Biochemist: Exposed strands pose a chemical problem: greasy side chains lie among charges and backbone groups that water already satisfies. How does a minibinder compete for such a surface on CheW, a chemotaxis protein from a Deltaproteobacteria bacterium?

The target sequence is MYITFYCGNFLFALPVADVMEIKRSFPITHVPKGPSYVEGIINLRGQIITAIHLAKRIGLVSYDDKKDYYHIIIKTSEEPVSILVEEIGEVISINEKDMEPVPEHLEGMDIKYIKNISKLYDNKLIIILDSDAIQQ

The 80-residue starting binder is DEEEEIKELIEEVKKAFQEVLKEVRKKLKGDKDRDEVISKAVNFLKELEKAKDPDGVRKAKKEIDKFIKTLKKIIKEAEQ

In silico complex, binder last:
Amino acid sequence: MYITFYCGNFLFALPVADVMEIKRSFPITHVPKGPSYVEGIINLRGQIITAIHLAKRIGLVSYDDKKDYYHIIIKTSEEPVSILVEEIGEVISINEKDMEPVPEHLEGMDIKYIKNISKLYDNKLIIILDSDAIQQ
Amino acid sequence: DEEEEIKELIEEVKKAFQEVLKEVRKKLKGDKDRDEVISKAVNFLKELEKAKDPDGVRKAKKEIDKFIKTLKKIIKEAEQ
Repeated sequence: MYITFYCGNFLFALPVADVMEIKRSFPITHVPKGPSYVEGIINLRGQIITAIHLAKRIGLVSYDDKKDYYHIIIKTSEEPVSILVEEIGEVISINEKDMEPVPEHLEGMDIKYIKNISKLYDNKLIIILDSDAIQQ
Repeated sequence: DEEEEIKELIEEVKKAFQEVLKEVRKKLKGDKDRDEVISKAVNFLKELEKAKDPDGVRKAKKEIDKFIKTLKKIIKEAEQ
């Protein structure tokens, strides 16, 4: 099962197994002079978690610069992170037979952050993120 | 046999849950309760995927069915 979400007119997905928690409008403490894709940190029940602007992290050229993000808090092989996205989508099943390798070029983003792609109805592209690549 | 029956049960539960969650997404837009519902739903699905034996799957199904019943009540009230 995958959770889908929207960012920069794209539909992304992560395995539900990678998701720790989903929150809207969670307070972010700004961190000056960090990488541009780091919005700051959050305090989740005493744990300090880096808040990563997904669109900036993966190099999207067009995105909505709103301040009211959804947090998808994910576990990685290292420290957990929060990815900031524009909207939560649906929970869907994606079978391995419906997954394709990432193409060499995918317009508008850096493919090193992408694990797989999948097409559902009407050639709608679902982009499966690499949570470890996002964190690194 | 029993292994195939359990696989079919898992898929049935996932499908039923997915349909209810689709309604939640539509009907509870921008609500703090929606965020909590989605987060809880993800946790229930993680436990279902971790279940390795028929008893574990049946236990997870029982909890999911109970949660679906609660969600349907919430959705019905939101339609008022």

Structural biologist: All structures and binding effects here are computational predictions, with no experimental measurement behind them. Each trial mutates the parent, meaning the best binder so far.

Biochemist: What does S39N do, in the binder's second helix?

Structural biologist: Computed binding is essentially unchanged, so the parent stays. The starting binder has no reliable placement, while Asn39 lies against target Glu21 and Ile22 and hydrogen-bonds to the Ile22 backbone, without apparent benefit.

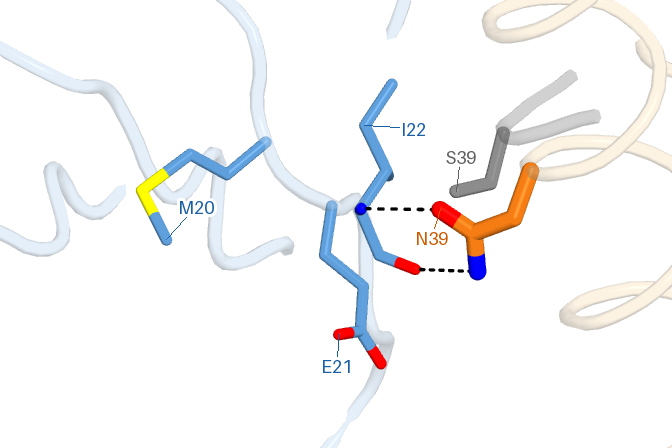
S39N beside target Met20, Glu21 and Ile22, with the old side chain gray, the new one orange and target residues blue. Throughout, dashed lines are the polar contacts of just the one model drawn; the text follows the consensus of the predictions, so the two can differ.

Biochemist: And V42M, L45A and K46V together, along that helix?

Structural biologist: The calculation disfavors them, and they are dropped. Neither version docks convincingly, so contacts cannot explain why.

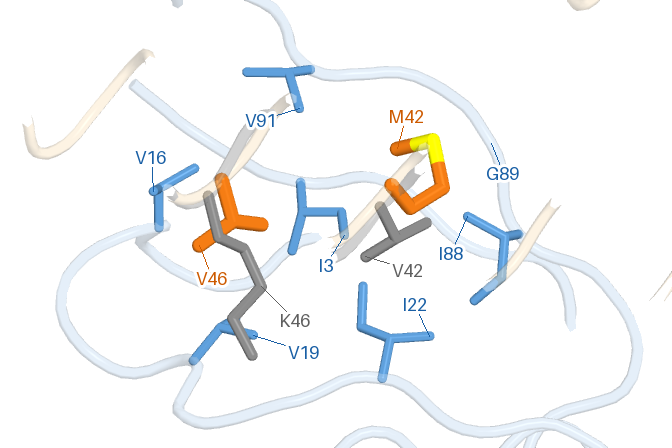
K46V and V42M near target Ile3, Val16 and Val19, with the old binder overlaid on the new pose.

Biochemist: What about K14Q in the first helix, with K29R and D31K in the following loop?

Structural biologist: That is a predicted gain, and all three enter the parent. The binder now has a defined pose, with Gln14 against target Met1, although Arg29 and Lys31 make no lasting contact. No single mutation can take the credit.

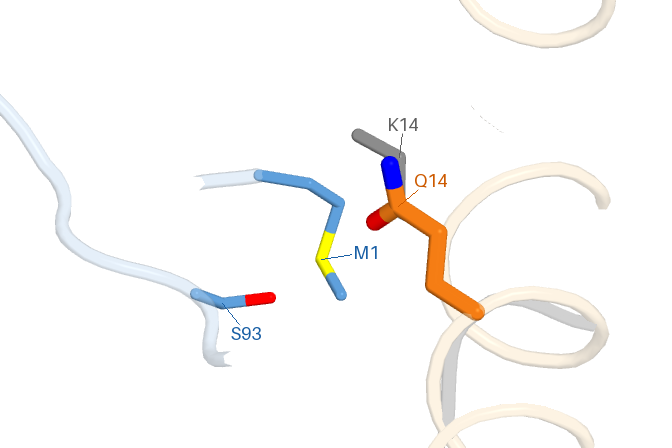
K14Q with target Met1 and Ser93.

Biochemist: How does Q18Y fare, in the first helix?

Structural biologist: Computed binding goes down sharply, so Gln18 stays. It rests on target Val91, whereas the tyrosine variant has no dependable pose. A rigid ring may be too bulky beside that strand.

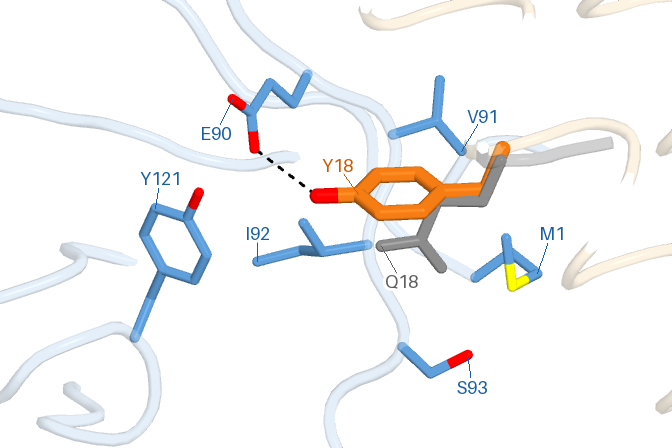
Q18Y near target Met1, Glu90, Val91 and Ile92.

Biochemist: E77K reverses a charge in the third helix. What follows?

Structural biologist: No appreciable change is predicted, and it is not kept. Neither side chain steadily touches the target, which probably explains the indifference.

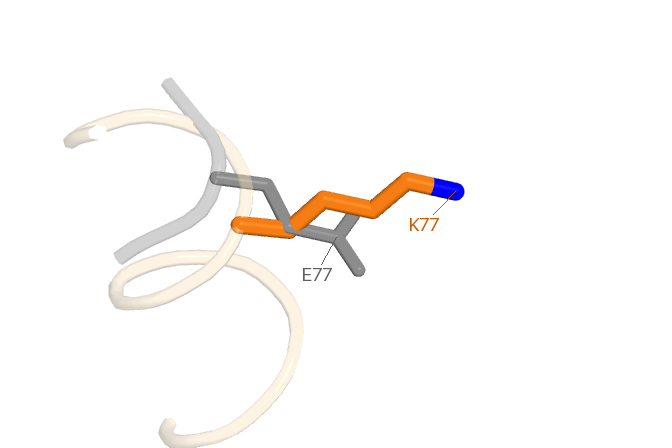
E77K, with no target residue close enough to draw.

Biochemist: And S39N on the present parent?

Structural biologist: Here it is expected to reduce affinity, and serine stays. Ser39 nestles against target Ile22 and hydrogen-bonds to its backbone; with asparagine, the placement becomes uncertain. Perhaps the short hydroxyl suits this parent's spacing better than a longer amide.

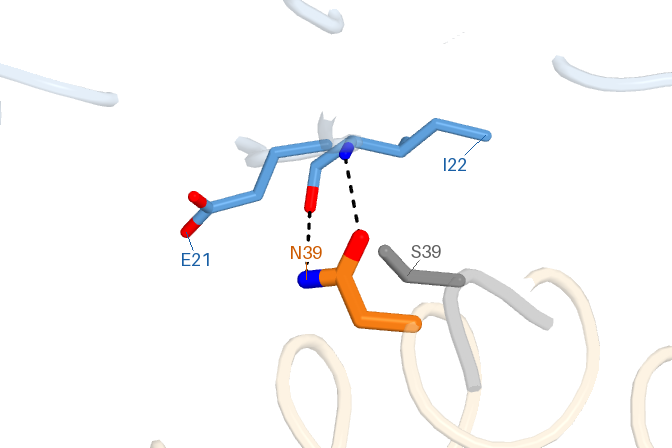
S39N beside target Glu21 and Ile22.

Biochemist: What happens next door, with I38W?

Structural biologist: Computed binding goes up, and Trp38 is carried forward. Isoleucine touches target Ile88, while the broad indole spans both Ile22 and Ile88, plausibly burying more nonpolar surface. Elsewhere, binder Gln18 gains a hydrogen bond to the target's Val91 backbone and binder Leu45 reaches target Val16, although binder Arg34 and Asp35 let go of target Tyr70.

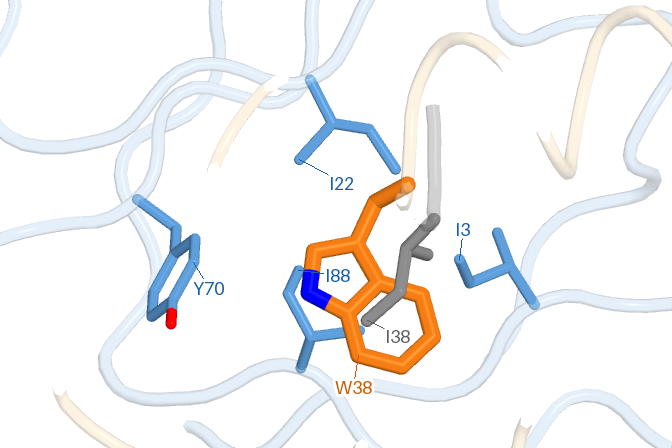
I38W among target Ile3, Ile22, Tyr70 and Ile88.

Biochemist: What of K46M, farther along the second helix?

Structural biologist: A large predicted loss, so it is discarded. Lys46 lies across target Val16 and Ala17 and hydrogen-bonds to the Val19 backbone. Methionine leaves the binder without a credible pose, possibly because it retains much of lysine's length with no amine to anchor it.

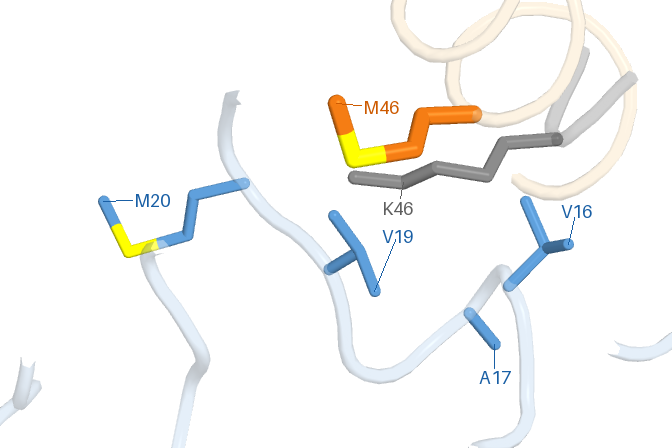
K46M near target Val16, Ala17, Val19 and Met20.

Biochemist: Suppose L21V, S39N and K69A come together, one in each helix?

Structural biologist: The set is disfavored by the calculation and left behind. Binder Leu21 sits on target Val91, but the shorter valine only grazes target Ile88, Gly89 and Glu90. Asn39 preserves the bond to the target's Ile22 backbone, and binder position 69 stays off the interface. Binder Gln18 also loses target Val91, while binder Gln14 moves onto it. The first helix seems to be reseated, but the blame cannot be divided.

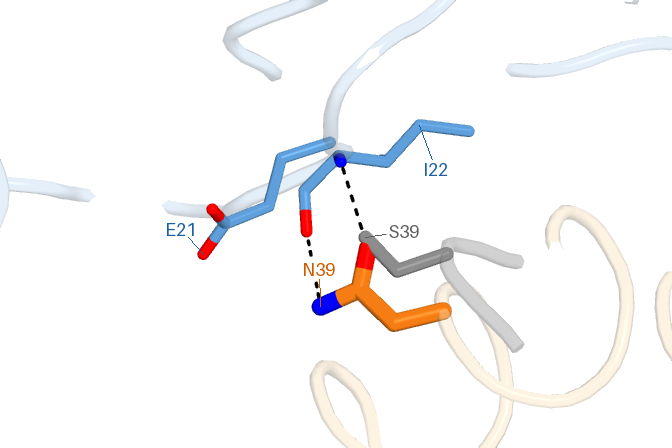
S39N next to target Glu21 and Ile22.

Biochemist: And Q18K, R29N and E49I?

Structural biologist: They are expected to reduce affinity greatly, and none is kept. In the parent, Gln18 bonds to the target's Val91 backbone, Arg29 forms a salt bridge with target Glu87, and Glu49 bonds to the target's Met1 backbone. The variant cannot be placed reliably, and any of these changes could be responsible.

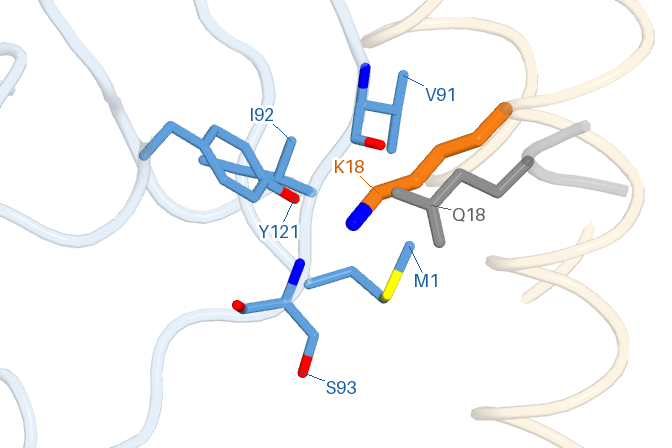
Q18K near target Met1, Val91 and Ile92, with the variant overlaid on the earlier pose.

Biochemist: What does Q18W do alone?

Structural biologist: Computed binding falls steeply, and the parent stands. Glutamine's packing and backbone bond at target Val91 give way to an unsettled pose. As with tyrosine, I infer that a large ring fits poorly where a slender amide does well.

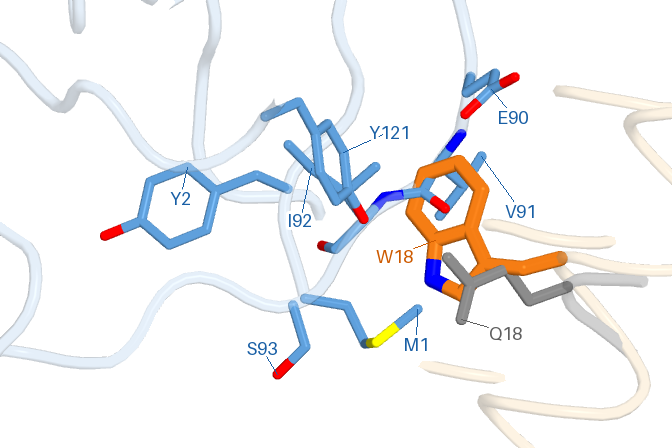
Q18W near target Glu90, Val91 and Ile92, with the variant overlaid on the earlier pose.

Biochemist: How about Q18N, K22R and W38F, each within its chemical family?

Structural biologist: A predicted loss, so they go no further. Asn18 still bonds to the target's Val91 backbone but packs against Glu90 instead. Binder Lys22 leans on target Glu90, whereas arginine finds no stable partner. Phe38 retains target Ile22 and Ile88 and adds Tyr70. Meanwhile binder Arg25 leaves target Gly89 and Glu90, and binder Val42 leaves target Val16. Similar chemistry need not preserve geometry, though no one mutation is isolated.

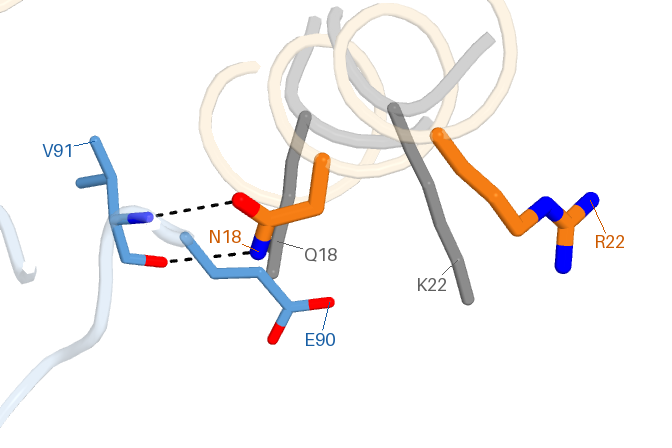
Q18N and K22R beside target Glu90 and Val91, with the old binder overlaid on the new pose.

Biochemist: And R34Y, early in the second helix?

Structural biologist: The calculation strongly favors it, and it joins the parent. Arg34 has no persistent partner, but Tyr34 packs against target Tyr70. Binder Asp35 also settles onto target Ile22 and Lys23, and binder Leu45 onto target Val91, while Trp38 gives up target Ile22. Ring-against-ring packing plausibly steadies this end of the helix.

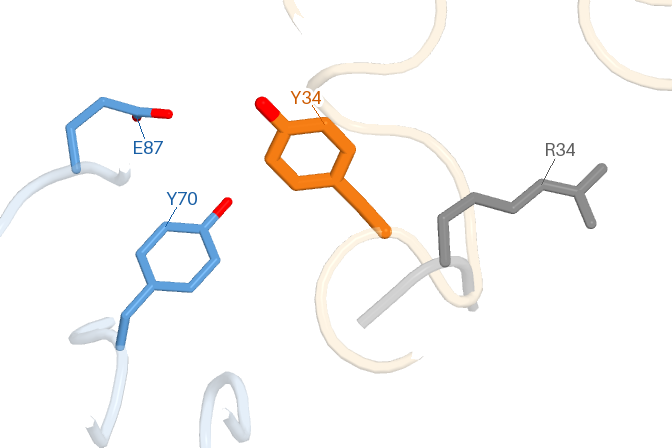
R34Y with target Tyr70 and Glu87.

Biochemist: What comes of W38I, K46M and E49W?

Structural biologist: Computed binding drops a long way, and the set is rejected. In the parent, Trp38 covers target Ile88 and Val91, while Lys46 and Glu49 bond to the backbones of target Val19 and Met1. No trustworthy pose remains. K46M is already costly alone, so this says little about the other two.

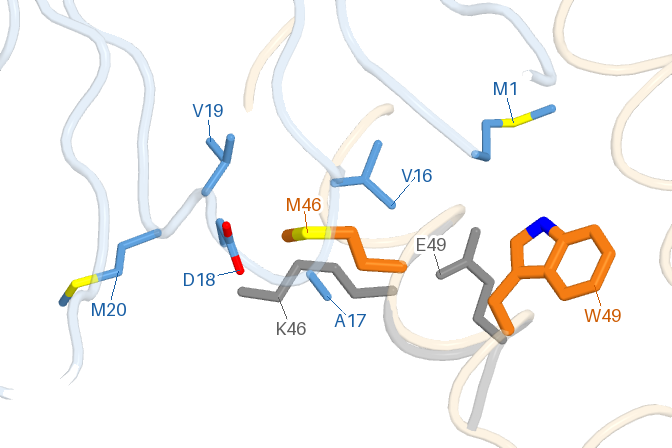
K46M and E49W near target Met1, Val16 and Val19, with the variant overlaid on the earlier pose.

Biochemist: Then K46M by itself, on this parent?

Structural biologist: Again the predicted loss is large, and the parent is retained. Lysine's contacts with target Val16, Ala17 and Val19 give way to an ill-defined complex. Having Tyr34 does not rescue methionine here.

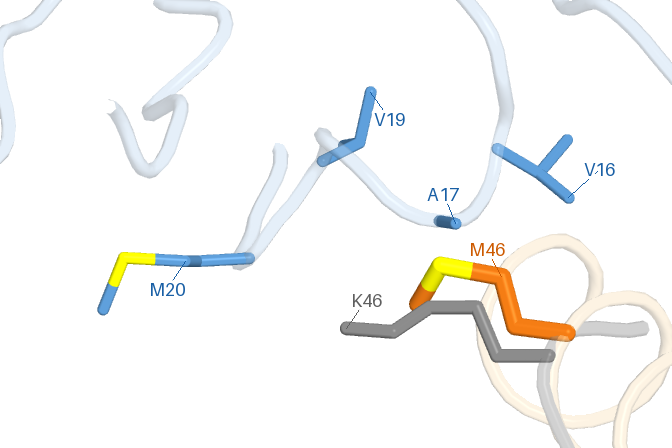
K46M near target Val16, Ala17 and Val19, with the variant overlaid on the earlier pose.

Biochemist: What about Y34E?

Structural biologist: It is expected to reduce affinity, so Tyr34 remains. Glutamate still touches target Tyr70, adding a hydrogen bond to it and a contact with target Arg24. But the binder shifts, and its Gln14 loses target Met1 while its Gln18 loses the bond to target Val91. New polar contacts apparently do not make up for the ring.

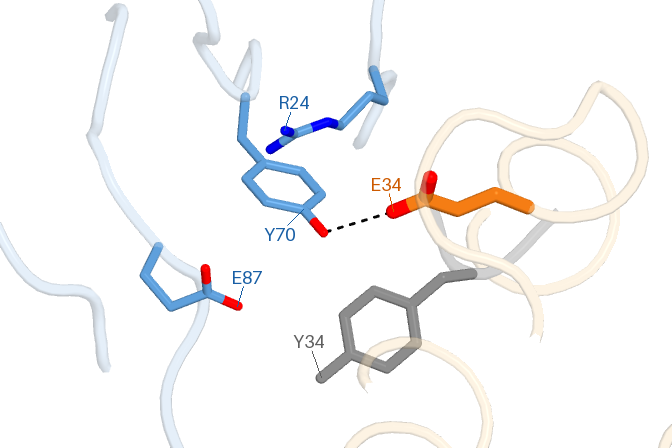
Y34E among target Arg24, Tyr70 and Glu87.

Biochemist: And K46A?

Structural biologist: This one is expected to enhance affinity, and it is kept. Alanine still touches target Val16 but gives up lysine's contact with Ala17 and its bond to the Val19 backbone. Binder Trp38 and Val42 now reach target Ile3, while binder Lys22 leaves target Glu90. So that bond is dispensable, and its absence alone cannot explain methionine. My inference is that a long side chain needs a polar anchor here, while a very small one lets the helix settle.

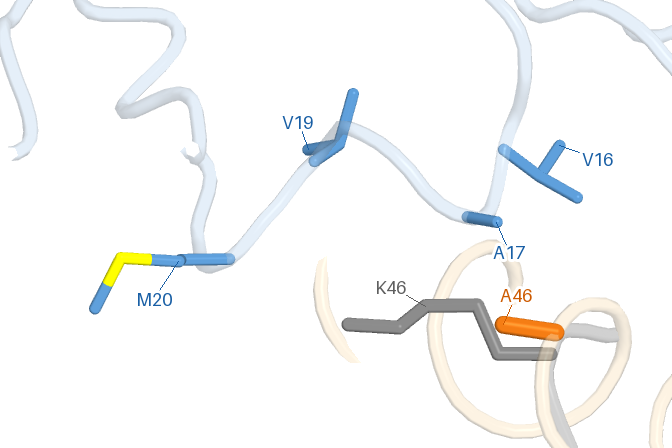
K46A near target Val16, Ala17, Val19 and Met20.

Biochemist: Which design is best overall?

Structural biologist: The one carrying K14Q, K29R, D31K, R34Y, I38W and K46A. Its computed binding is far above the start's, and its interface is confidently predicted.

Its sequence is DEEEEIKELIEEVQKAFQEVLKEVRKKLRGKKDYDEVWSKAVNFLAELEKAKDPDGVRKAKKEIDKFIKTLKKIIKEAEQ

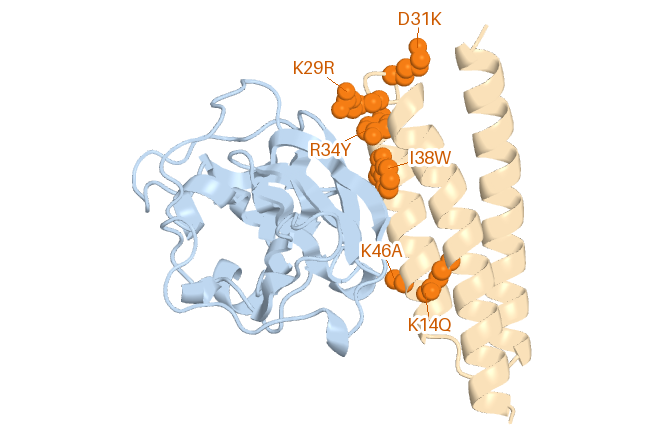
The whole final complex, with the target pale blue, the binder pale orange and side chains that differ from the start as orange spheres.

Biochemist: So what does this target want from a binder?

Structural biologist: The predictions favor a nonpolar center with well-placed polar groups around it. On the binder's second helix, that means an aromatic Tyr34 against target Tyr70, a broad Trp38 over target Ile3, Ile88 and Glu90, and a small Ala46 at target Val16. Binder Val42 and Leu45 fill in around target Val16, with Leu21 on target Val91, though none of these is tested alone.

The polar groups mostly meet target backbone: slender Gln18 at Val91, short Ser39 at Ile22, Arg25 at Gly89, Asp35 at Arg24 and Glu49 at Met1. Binder Arg29 pairs with target Glu87. Of these, only Gln18 and Ser39 have support from single mutations.

In the binder, the calculations advise against large rings at 18, glutamate replacing Tyr34, asparagine at 39 once the pose is established, and methionine at 46.